The target is UDP-N-acetylglucosamine kinase from Gammaproteobacteria.

Target sequence: MPRPQMFLVAGMNGAGMNGAGKSTYTRSIINKFPALKVIDPDAIAQSMTGSYATIGDKQISAGKAALKHVRSYIKEKESFVVESTISGRVYLNYLQQANEAGFKTILIYVALSSAQLSAERVSARVSEGGHGIPLVDIQRRYPKSLNNLHAHIKSSDLAYIYDNSDNYTSVASFRDGTLYRDFHTPIWLAEYLHPFV

Starting minibinder sequence: NPLYSNLSGLSPSERRRSLEQILAALLVRKQQTKANIVAIRREIDRMGDGSDPDERRFNLTVHQNYQDDLRDLRRDIRDTRRKLRQ

Folding the sequences together gives this model.
């Protein structure tokens, strides 16, 4: 029986615009692995009809729905992909559970060089009919996503780091939390891959 | 700090107005984060001894994320107020 795989495709909103970056990477994985299950927590949250006035209640409900899917796929040994900003630490728990269940865990992180670039990419997506994200939230999530990156690298069997600030380019790869290849690491990203902090 | 990346090159009055807008947005987010902490804490309190340990771990992680965010918001509000006094 082939070893099941968990793909965590991560990065700030707008890192993968239409046809490039995060969502494009997810499509290429789906094409390689036709039986791959897909979890999109943002799509789950958008589909929910809430009686609550606060966005937090909707996020909690969407997160529990995503957890139910993750647990089902882990229990049934079904390979899956999930997208996240990793501005929180919830997916560290999922990586650990998948690993304990014998999954190969793969992180793909698509970095952007600034919160402003993320906001500009999101704004362009809104012009094309997508949903907006408040600027303050992007500005606050951006450093959190990068600060959480090392922990997710250490928690994954494989990690592949990309930069999509100009062109989609390879930065580095990791095996079992240890640097395997350094293609080209921008200065602004280096501290997040090798934190003494 | 990305919050303040747009202040460069602004006149003193434009800078003040931008900082006031940042402060207002942070205060709204603080109120929302405090409400989210109350909501997740109630969820945790409802779960009881026989509850699903994975769901409990998820809720505790979410609670900690909101607590960290509230701490960061309080710091950012203090910093923004300090800049408004300059």

All structures and binding effects described here are model predictions, and experiments might show something different.

The first variant carried N65P and L73T, and of the two designs, the parent was predicted to be by far the better binder. In the parent, N65 had grazed the target's G88, R89 and V90, while L73 had rested against the target's R140. The variant could not be placed reliably on the target. Both positions lie in the binder's second helix, where proline removes a backbone hydrogen bond and threonine is a poorer helix former than leucine, so a disturbed helix is a plausible cause.

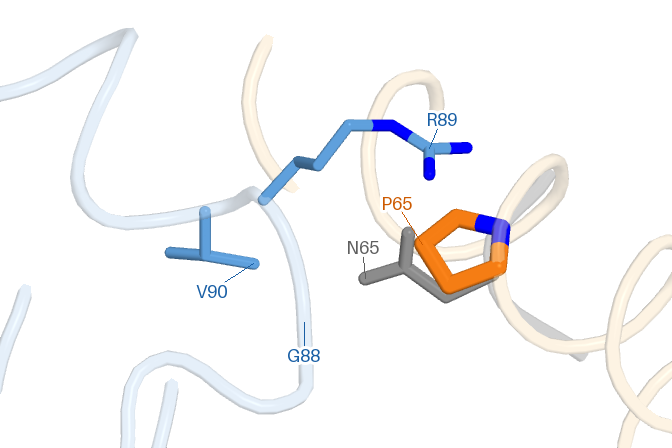
N65P near the target's G88, R89 and V90, with the variant laid onto the parent's pose, the old side chain in gray, the new one in orange and target residues in blue. These views use one predicted model apiece and draw its polar contacts as dashes; the text counts only contacts that most of the models share.

Following E43D and T61Y, predicted affinity decreased relative to the parent. E43, in the first helix, had formed a salt bridge with the target's K64. T61, in the second, had touched the target's V90 and hydrogen-bonded to its N93. The variant's binding arrangement was uncertain. Aspartate may have fallen short of the lysine, or tyrosine may have been too bulky for the space that threonine filled.

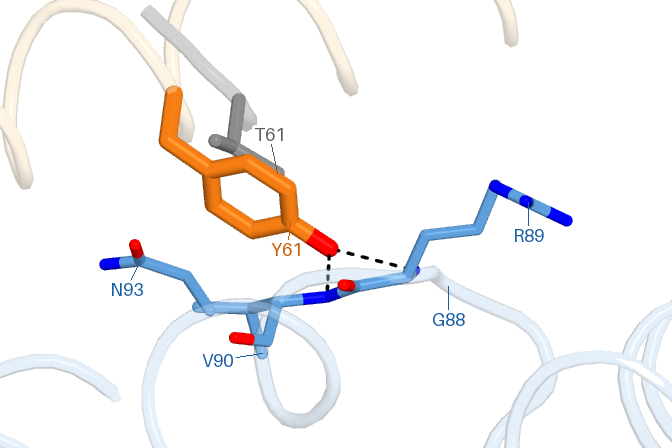
T61Y with the target's G88, R89, V90 and N93.

The variant with R57M and D69E came out level with the parent in predicted affinity. R57 had leaned on the target's N93, whereas methionine found no lasting partner. E69 kept the salt bridges to the target's R140 and K144 but lost the backbone hydrogen bond that D69 had made with R140. Elsewhere, the binder's L3 met the target's V136, and T61 lost its hydrogen bond. Keeping the negative charge at 69 apparently mattered more than side-chain length.

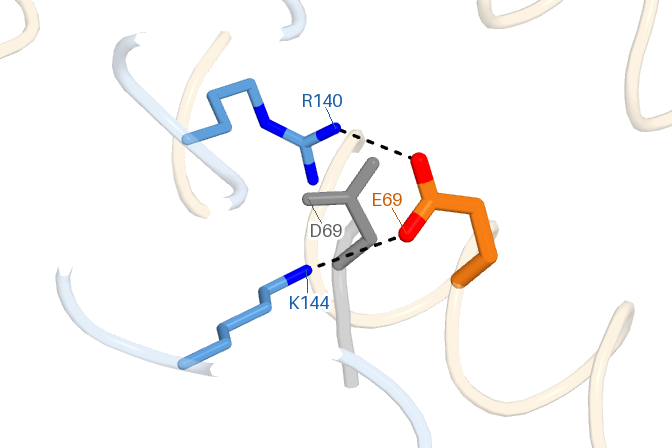
D69E with the target's R140 and K144.

The next replacements, D54T and Q64H, greatly loosened the binder's predicted hold. In the second helix, D54 had lain against the target's R71, while Q64 had made no consistent contact. No dependable model of the complex emerged. Threonine branches close to the backbone and may have fitted poorly at 54, but the histidine could also have been responsible.

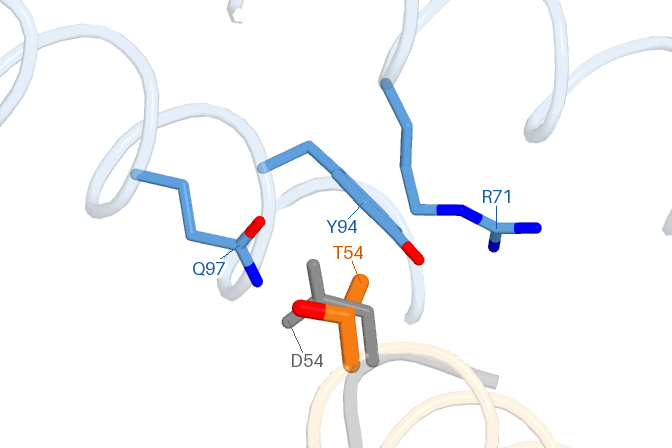
D54T with the target's R71, Y94 and Q97.

Against the parent, the variant with P2G and F58Y was expected to bind much more weakly. P2, in the binder's opening loop, had nestled against the target's A115 and Q139, with a backbone hydrogen bond to the latter. F58, in the second helix, had covered the target's G63, K64, L67 and V90. The variant had no well-defined position on the target. Glycine gives up proline's rigidity and contact surface, while tyrosine adds a hydroxyl that needs room and a partner, and either could have been costly.

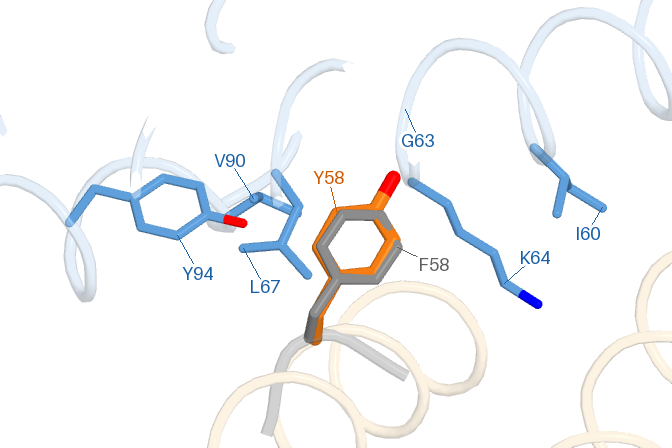
F58Y with the target's I60, G63, K64, L67, V90 and Y94.

Between the parent and a variant carrying F58D and N65E, the better predicted binder was the variant. D58 gave up much of the phenylalanine's footprint but still touched the target's L67. It also formed a salt bridge with the target's R71, and both contacted and hydrogen-bonded to its Y94. Where N65 had only skimmed a target loop, E65 lay against G88 and hydrogen-bonded to the backbone of R89.

Elsewhere, the binder's D54 gained a hydrogen bond to the target's Q97, while T61 lost its bond to the target's N93 and D72 its salt bridge to the target's K144. The new acids probably repaid those losses by finding well-placed polar partners, though their separate contributions are unknown. This variant became the parent.

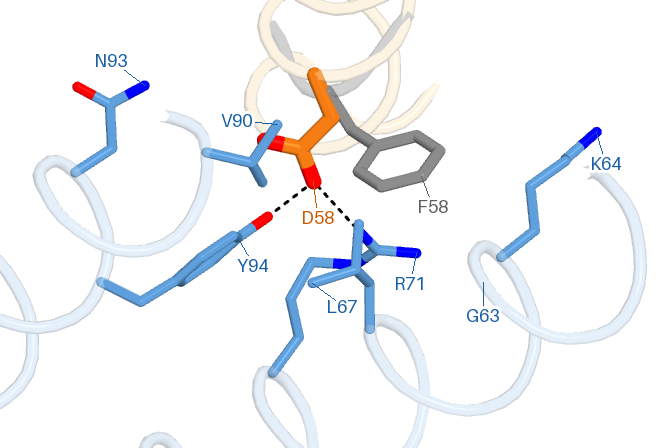
F58D with the target's G63, K64, L67, R71, V90, N93 and Y94.

With E65R and D72Q, modelled affinity fell sharply from that of the new parent. E65 had been bonded to the backbone of the target's R89, and D72 had been just within reach of the target's K144. The variant's placement was too uncertain to show new contacts. An arginine cannot accept a hydrogen bond as glutamate does, and together these replacements made the binder more positive opposite a basic surface, which may explain the drop.

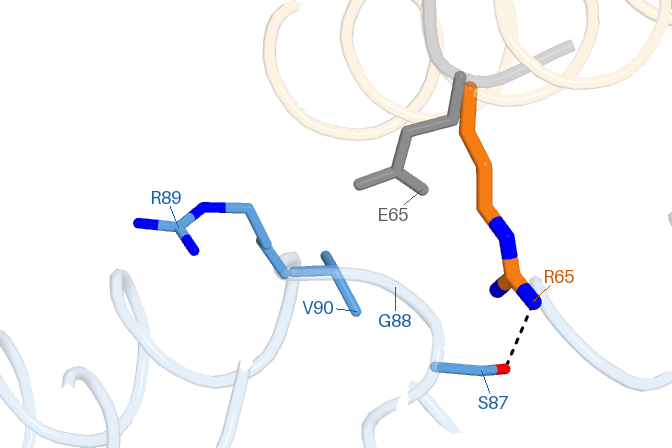
E65R with the target's S87, G88, R89 and V90.

Combining E43M with Y66F gave neither a gain nor a loss in predicted affinity. M43 still lay along the target's K64, although the salt bridge was gone, and F66 touched the target's I60 as tyrosine had. Nonpolar contact seemed sufficient at both positions. In hindsight, this makes T61Y the likelier source of the loss in the variant that also carried E43D.

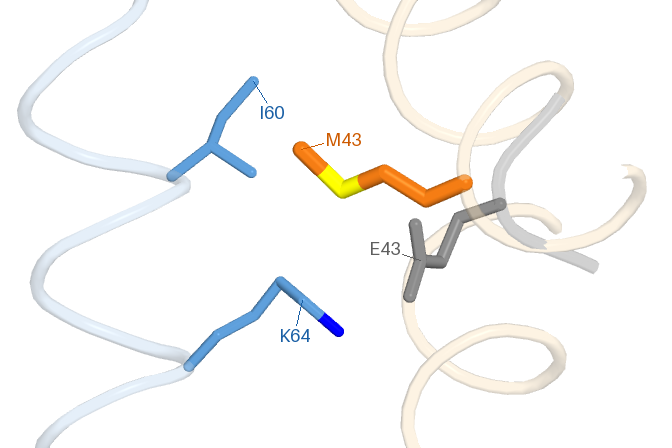
E43M with the target's I60 and K64.

N36Y and D52H left the predicted hold neither tighter nor looser. In the first helix, N36 had brushed the target's G56, D57 and I60, and tyrosine made fuller contact with G56 and I60. In the loop between the binder's helices, H52 lost the aspartate's salt bridge to the target's R71, which the binder's D54 now touched. The changes may have cancelled, or each may have mattered little.

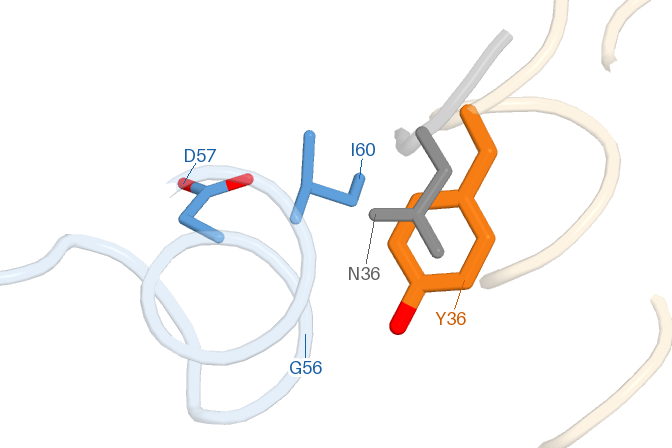
N36Y with the target's G56, D57 and I60.

Compared with the parent, the variant with D54G and N59S was predicted to bind more tightly. G54 gave up the hydrogen bond to the target's Q97 and only skimmed its R71 and Y94. S59 came lightly against the target's K64, where asparagine had had no regular partner. Farther along the helix, the binder's D72 regained its salt bridge to the target's K144. These contacts explain the gain only in part, but the smaller side chains may have let the helix settle better. Both replacements were carried forward.

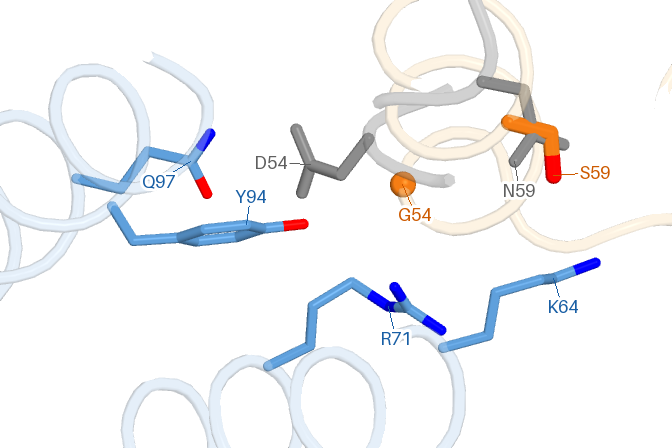
D54G and N59S with the target's K64, R71, Y94 and Q97.

When S13A and K30Q were introduced, neither variant nor parent was the better binder in the predictions. Both positions are in the first helix, and neither engaged the target consistently before or after, which fits the lack of effect.

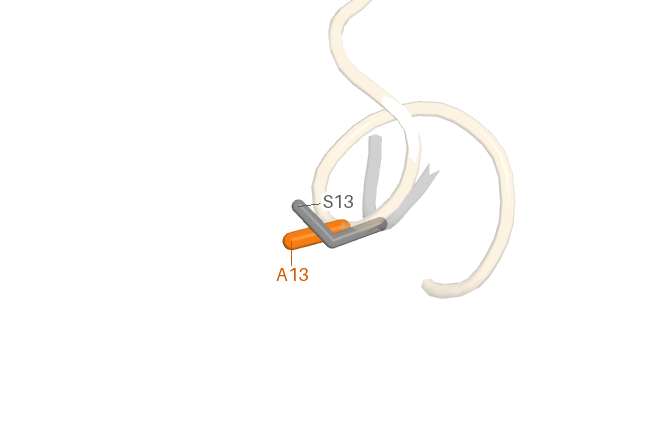
S13A, with no target residue close enough to be drawn.

Predicted affinity was maintained after K34Q and A39K, both in the first helix. Position 34 had no lasting target contact with either side chain. K39 reached the target's D57 and formed a salt bridge that alanine could not, while the binder's E43 lost some contact with the target's K64. Exposed salt bridges often add little, because water already stabilizes the separate charges well.

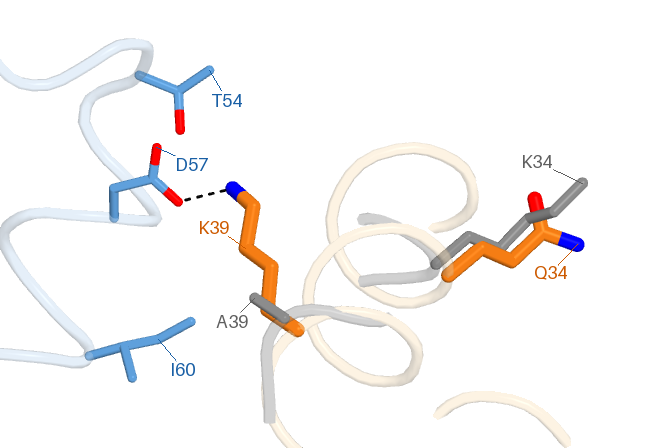
A39K and K34Q, with the target's T54, D57 and I60.

The variant with E55D and D76E showed a gain in predicted affinity. E55 had grazed the target's R71, and the shorter D55 sat at the edge of contact with its K64, K68 and R71. At the other end of the second helix, E76 kept the salt bridge to the target's R140 and also lay against that residue, although the binder's D69 lost its backbone hydrogen bond there. Since both charges were conserved, the gain probably reflected a better fit of side-chain length at one or both sites. This variant became the parent.

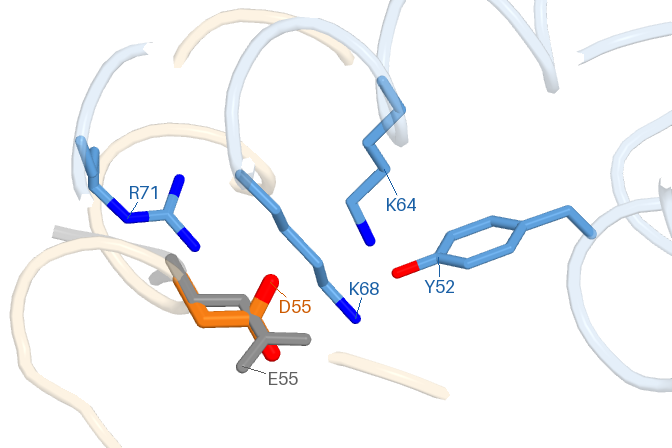
E55D with the target's Y52, K64, K68 and R71.

Introducing D55Y with Y66F loosened the modelled hold on the target. Y55 rested on the target's R71 but removed a negative charge from a cluster of basic residues. F66 no longer kept the tyrosine's contact with the target's I60, and the binder's S59 lost a hydrogen bond it had been making to the target's K64. New contacts from the binder's D58, T61 and E65 to the target's V90, N93 and G88, respectively, did not compensate. Y66F had been tolerated earlier, so suspicion falls on D55Y, though the parent had changed since then.

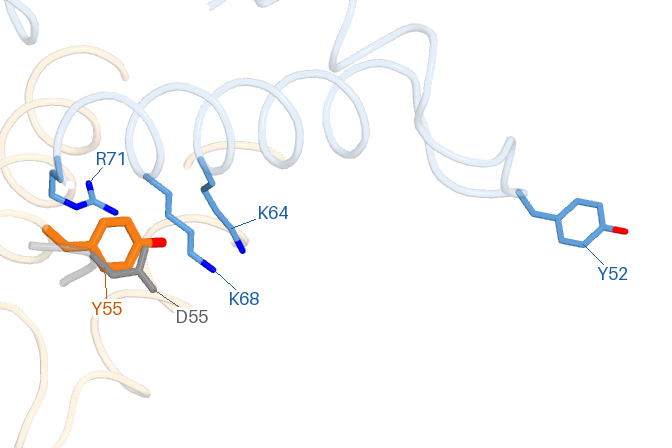
D55Y with the target's Y52, K64, K68 and R71.

Set against the parent, a variant with A39K and R57Q was expected to bind about equally well. A39 had only brushed the target's T54, whereas lysine hydrogen-bonded to it, touched the target's D57 and I60, and again formed a salt bridge with that aspartate. The binder's Q57 lost the arginine's faint contact with the target's Q97. As before, the extra contacts at 39 came with no net benefit.

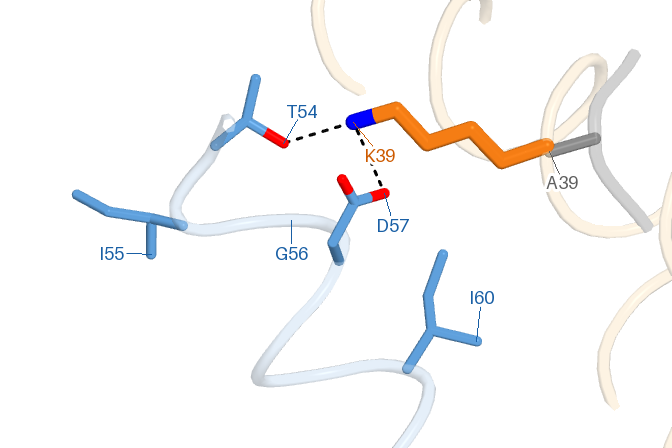
A39K with the target's T54, I55, G56, D57 and I60.

Between the parent and the variant with S5D and L60E, the predictions favored neither. S5, in the opening loop, had grazed the target's Q139, and aspartate did not keep that contact. Position 60, in the second helix, lacked a regular partner both before and after. Added negative charge seemed to offer nothing where it met no basic residue.

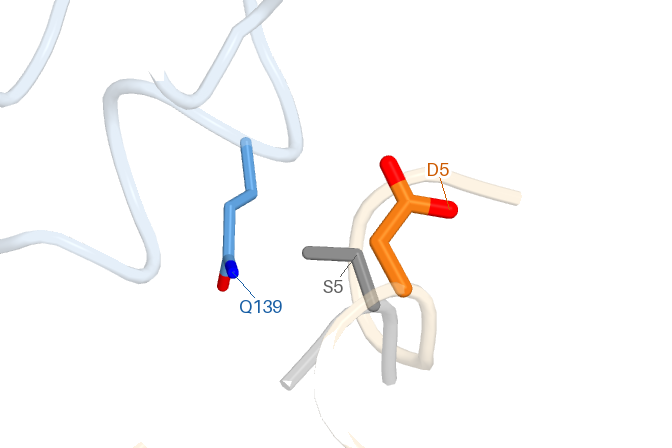
S5D with the target's Q139.

After S59D and L73N, computed affinity stayed about the same. D59 turned the hydrogen bond with the target's K64 into a salt bridge, and the binder's D55 formed salt bridges with the target's K68 and R71. However, N73 retained little of the leucine's contact with the target's R140, and the binder's R29 came close to that same positive charge. Gains at one end of the interface may have been offset at the other.

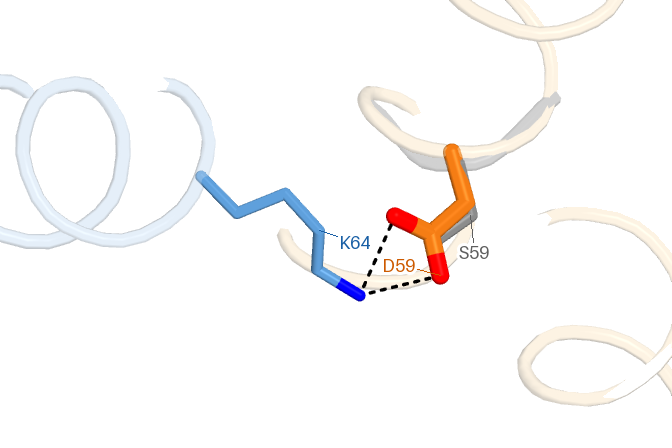
S59D with the target's K64.

The variant with D52E and G54V showed a loss of predicted affinity. E52 did not keep the salt bridge to the target's R71, and V54 only grazed the target's R71 and Q97. The binder's D58 lost contact with the target's L67, and S59 lost its bond to the target's K64. In exchange, the binder's D55 paired with the target's R71, and E65 touched the target's G88. Because the salt bridge from 52 had been lost earlier without net harm, valine is the likelier cause. Like threonine at this position, it branches near the backbone and may have shifted the helix.

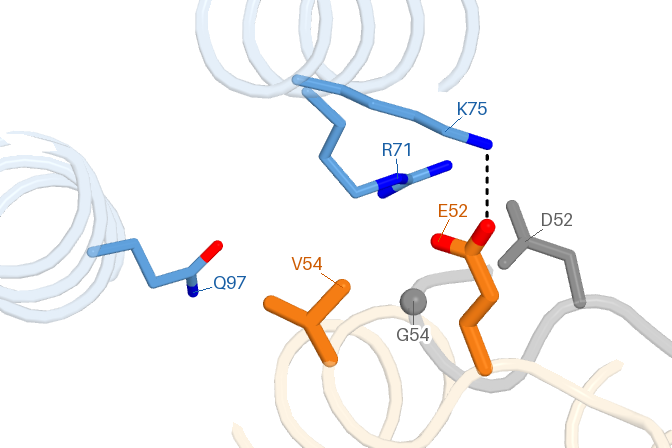
G54V and D52E with the target's R71, K75 and Q97.

The best design overall carried D54G, E55D, F58D, N59S, N65E and D76E. It was predicted to bind far better than the starting design, and its interface was modelled with confidence.

Final sequence: NPLYSNLSGLSPSERRRSLEQILAALLVRKQQTKANIVAIRREIDRMGDGSDPGDRRDSLTVHQEYQDDLRDLRREIRDTRRKLRQ

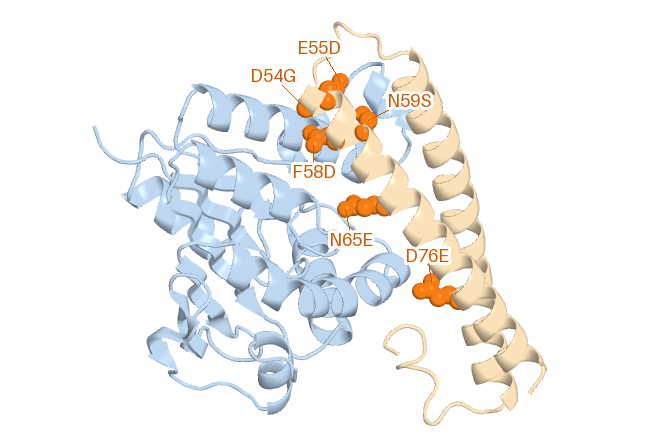
The whole final complex, with the target in pale blue, the binder in pale orange and the side chains that differ from the start as orange spheres.

For this target, the predictions favored an intact second helix that placed acidic side chains opposite basic residues and hydrogen-bond donors. The binder's D58 engaged the target's R71 and Y94, E65 bonded to the backbone of its R89, and D69, D72 and E76 paired with its R140 and K144. Near the start of that helix, the favored residues were small: glycine at 54, aspartate at 55 and serine at 59, where aspartate was also tolerated.

Nonpolar contacts supported this arrangement, with the binder's T61 on the target's V90, Y66 on its I60 and L73 on its R140. The binder's P2, L3, A25 and L26 covered the target's patch around A115, V136 and Q139. Salt bridges from the binder's R29, E43 and D52 were also present, though those from 43 and 52 appeared dispensable.

The predictions argued against proline or arginine at 65, branched side chains at 54, and tyrosine at 55 or 61, and they cast doubt on pairing glycine at 2 with tyrosine at 58. Since every replacement was tested alongside another, these preferences for individual positions remain inferences.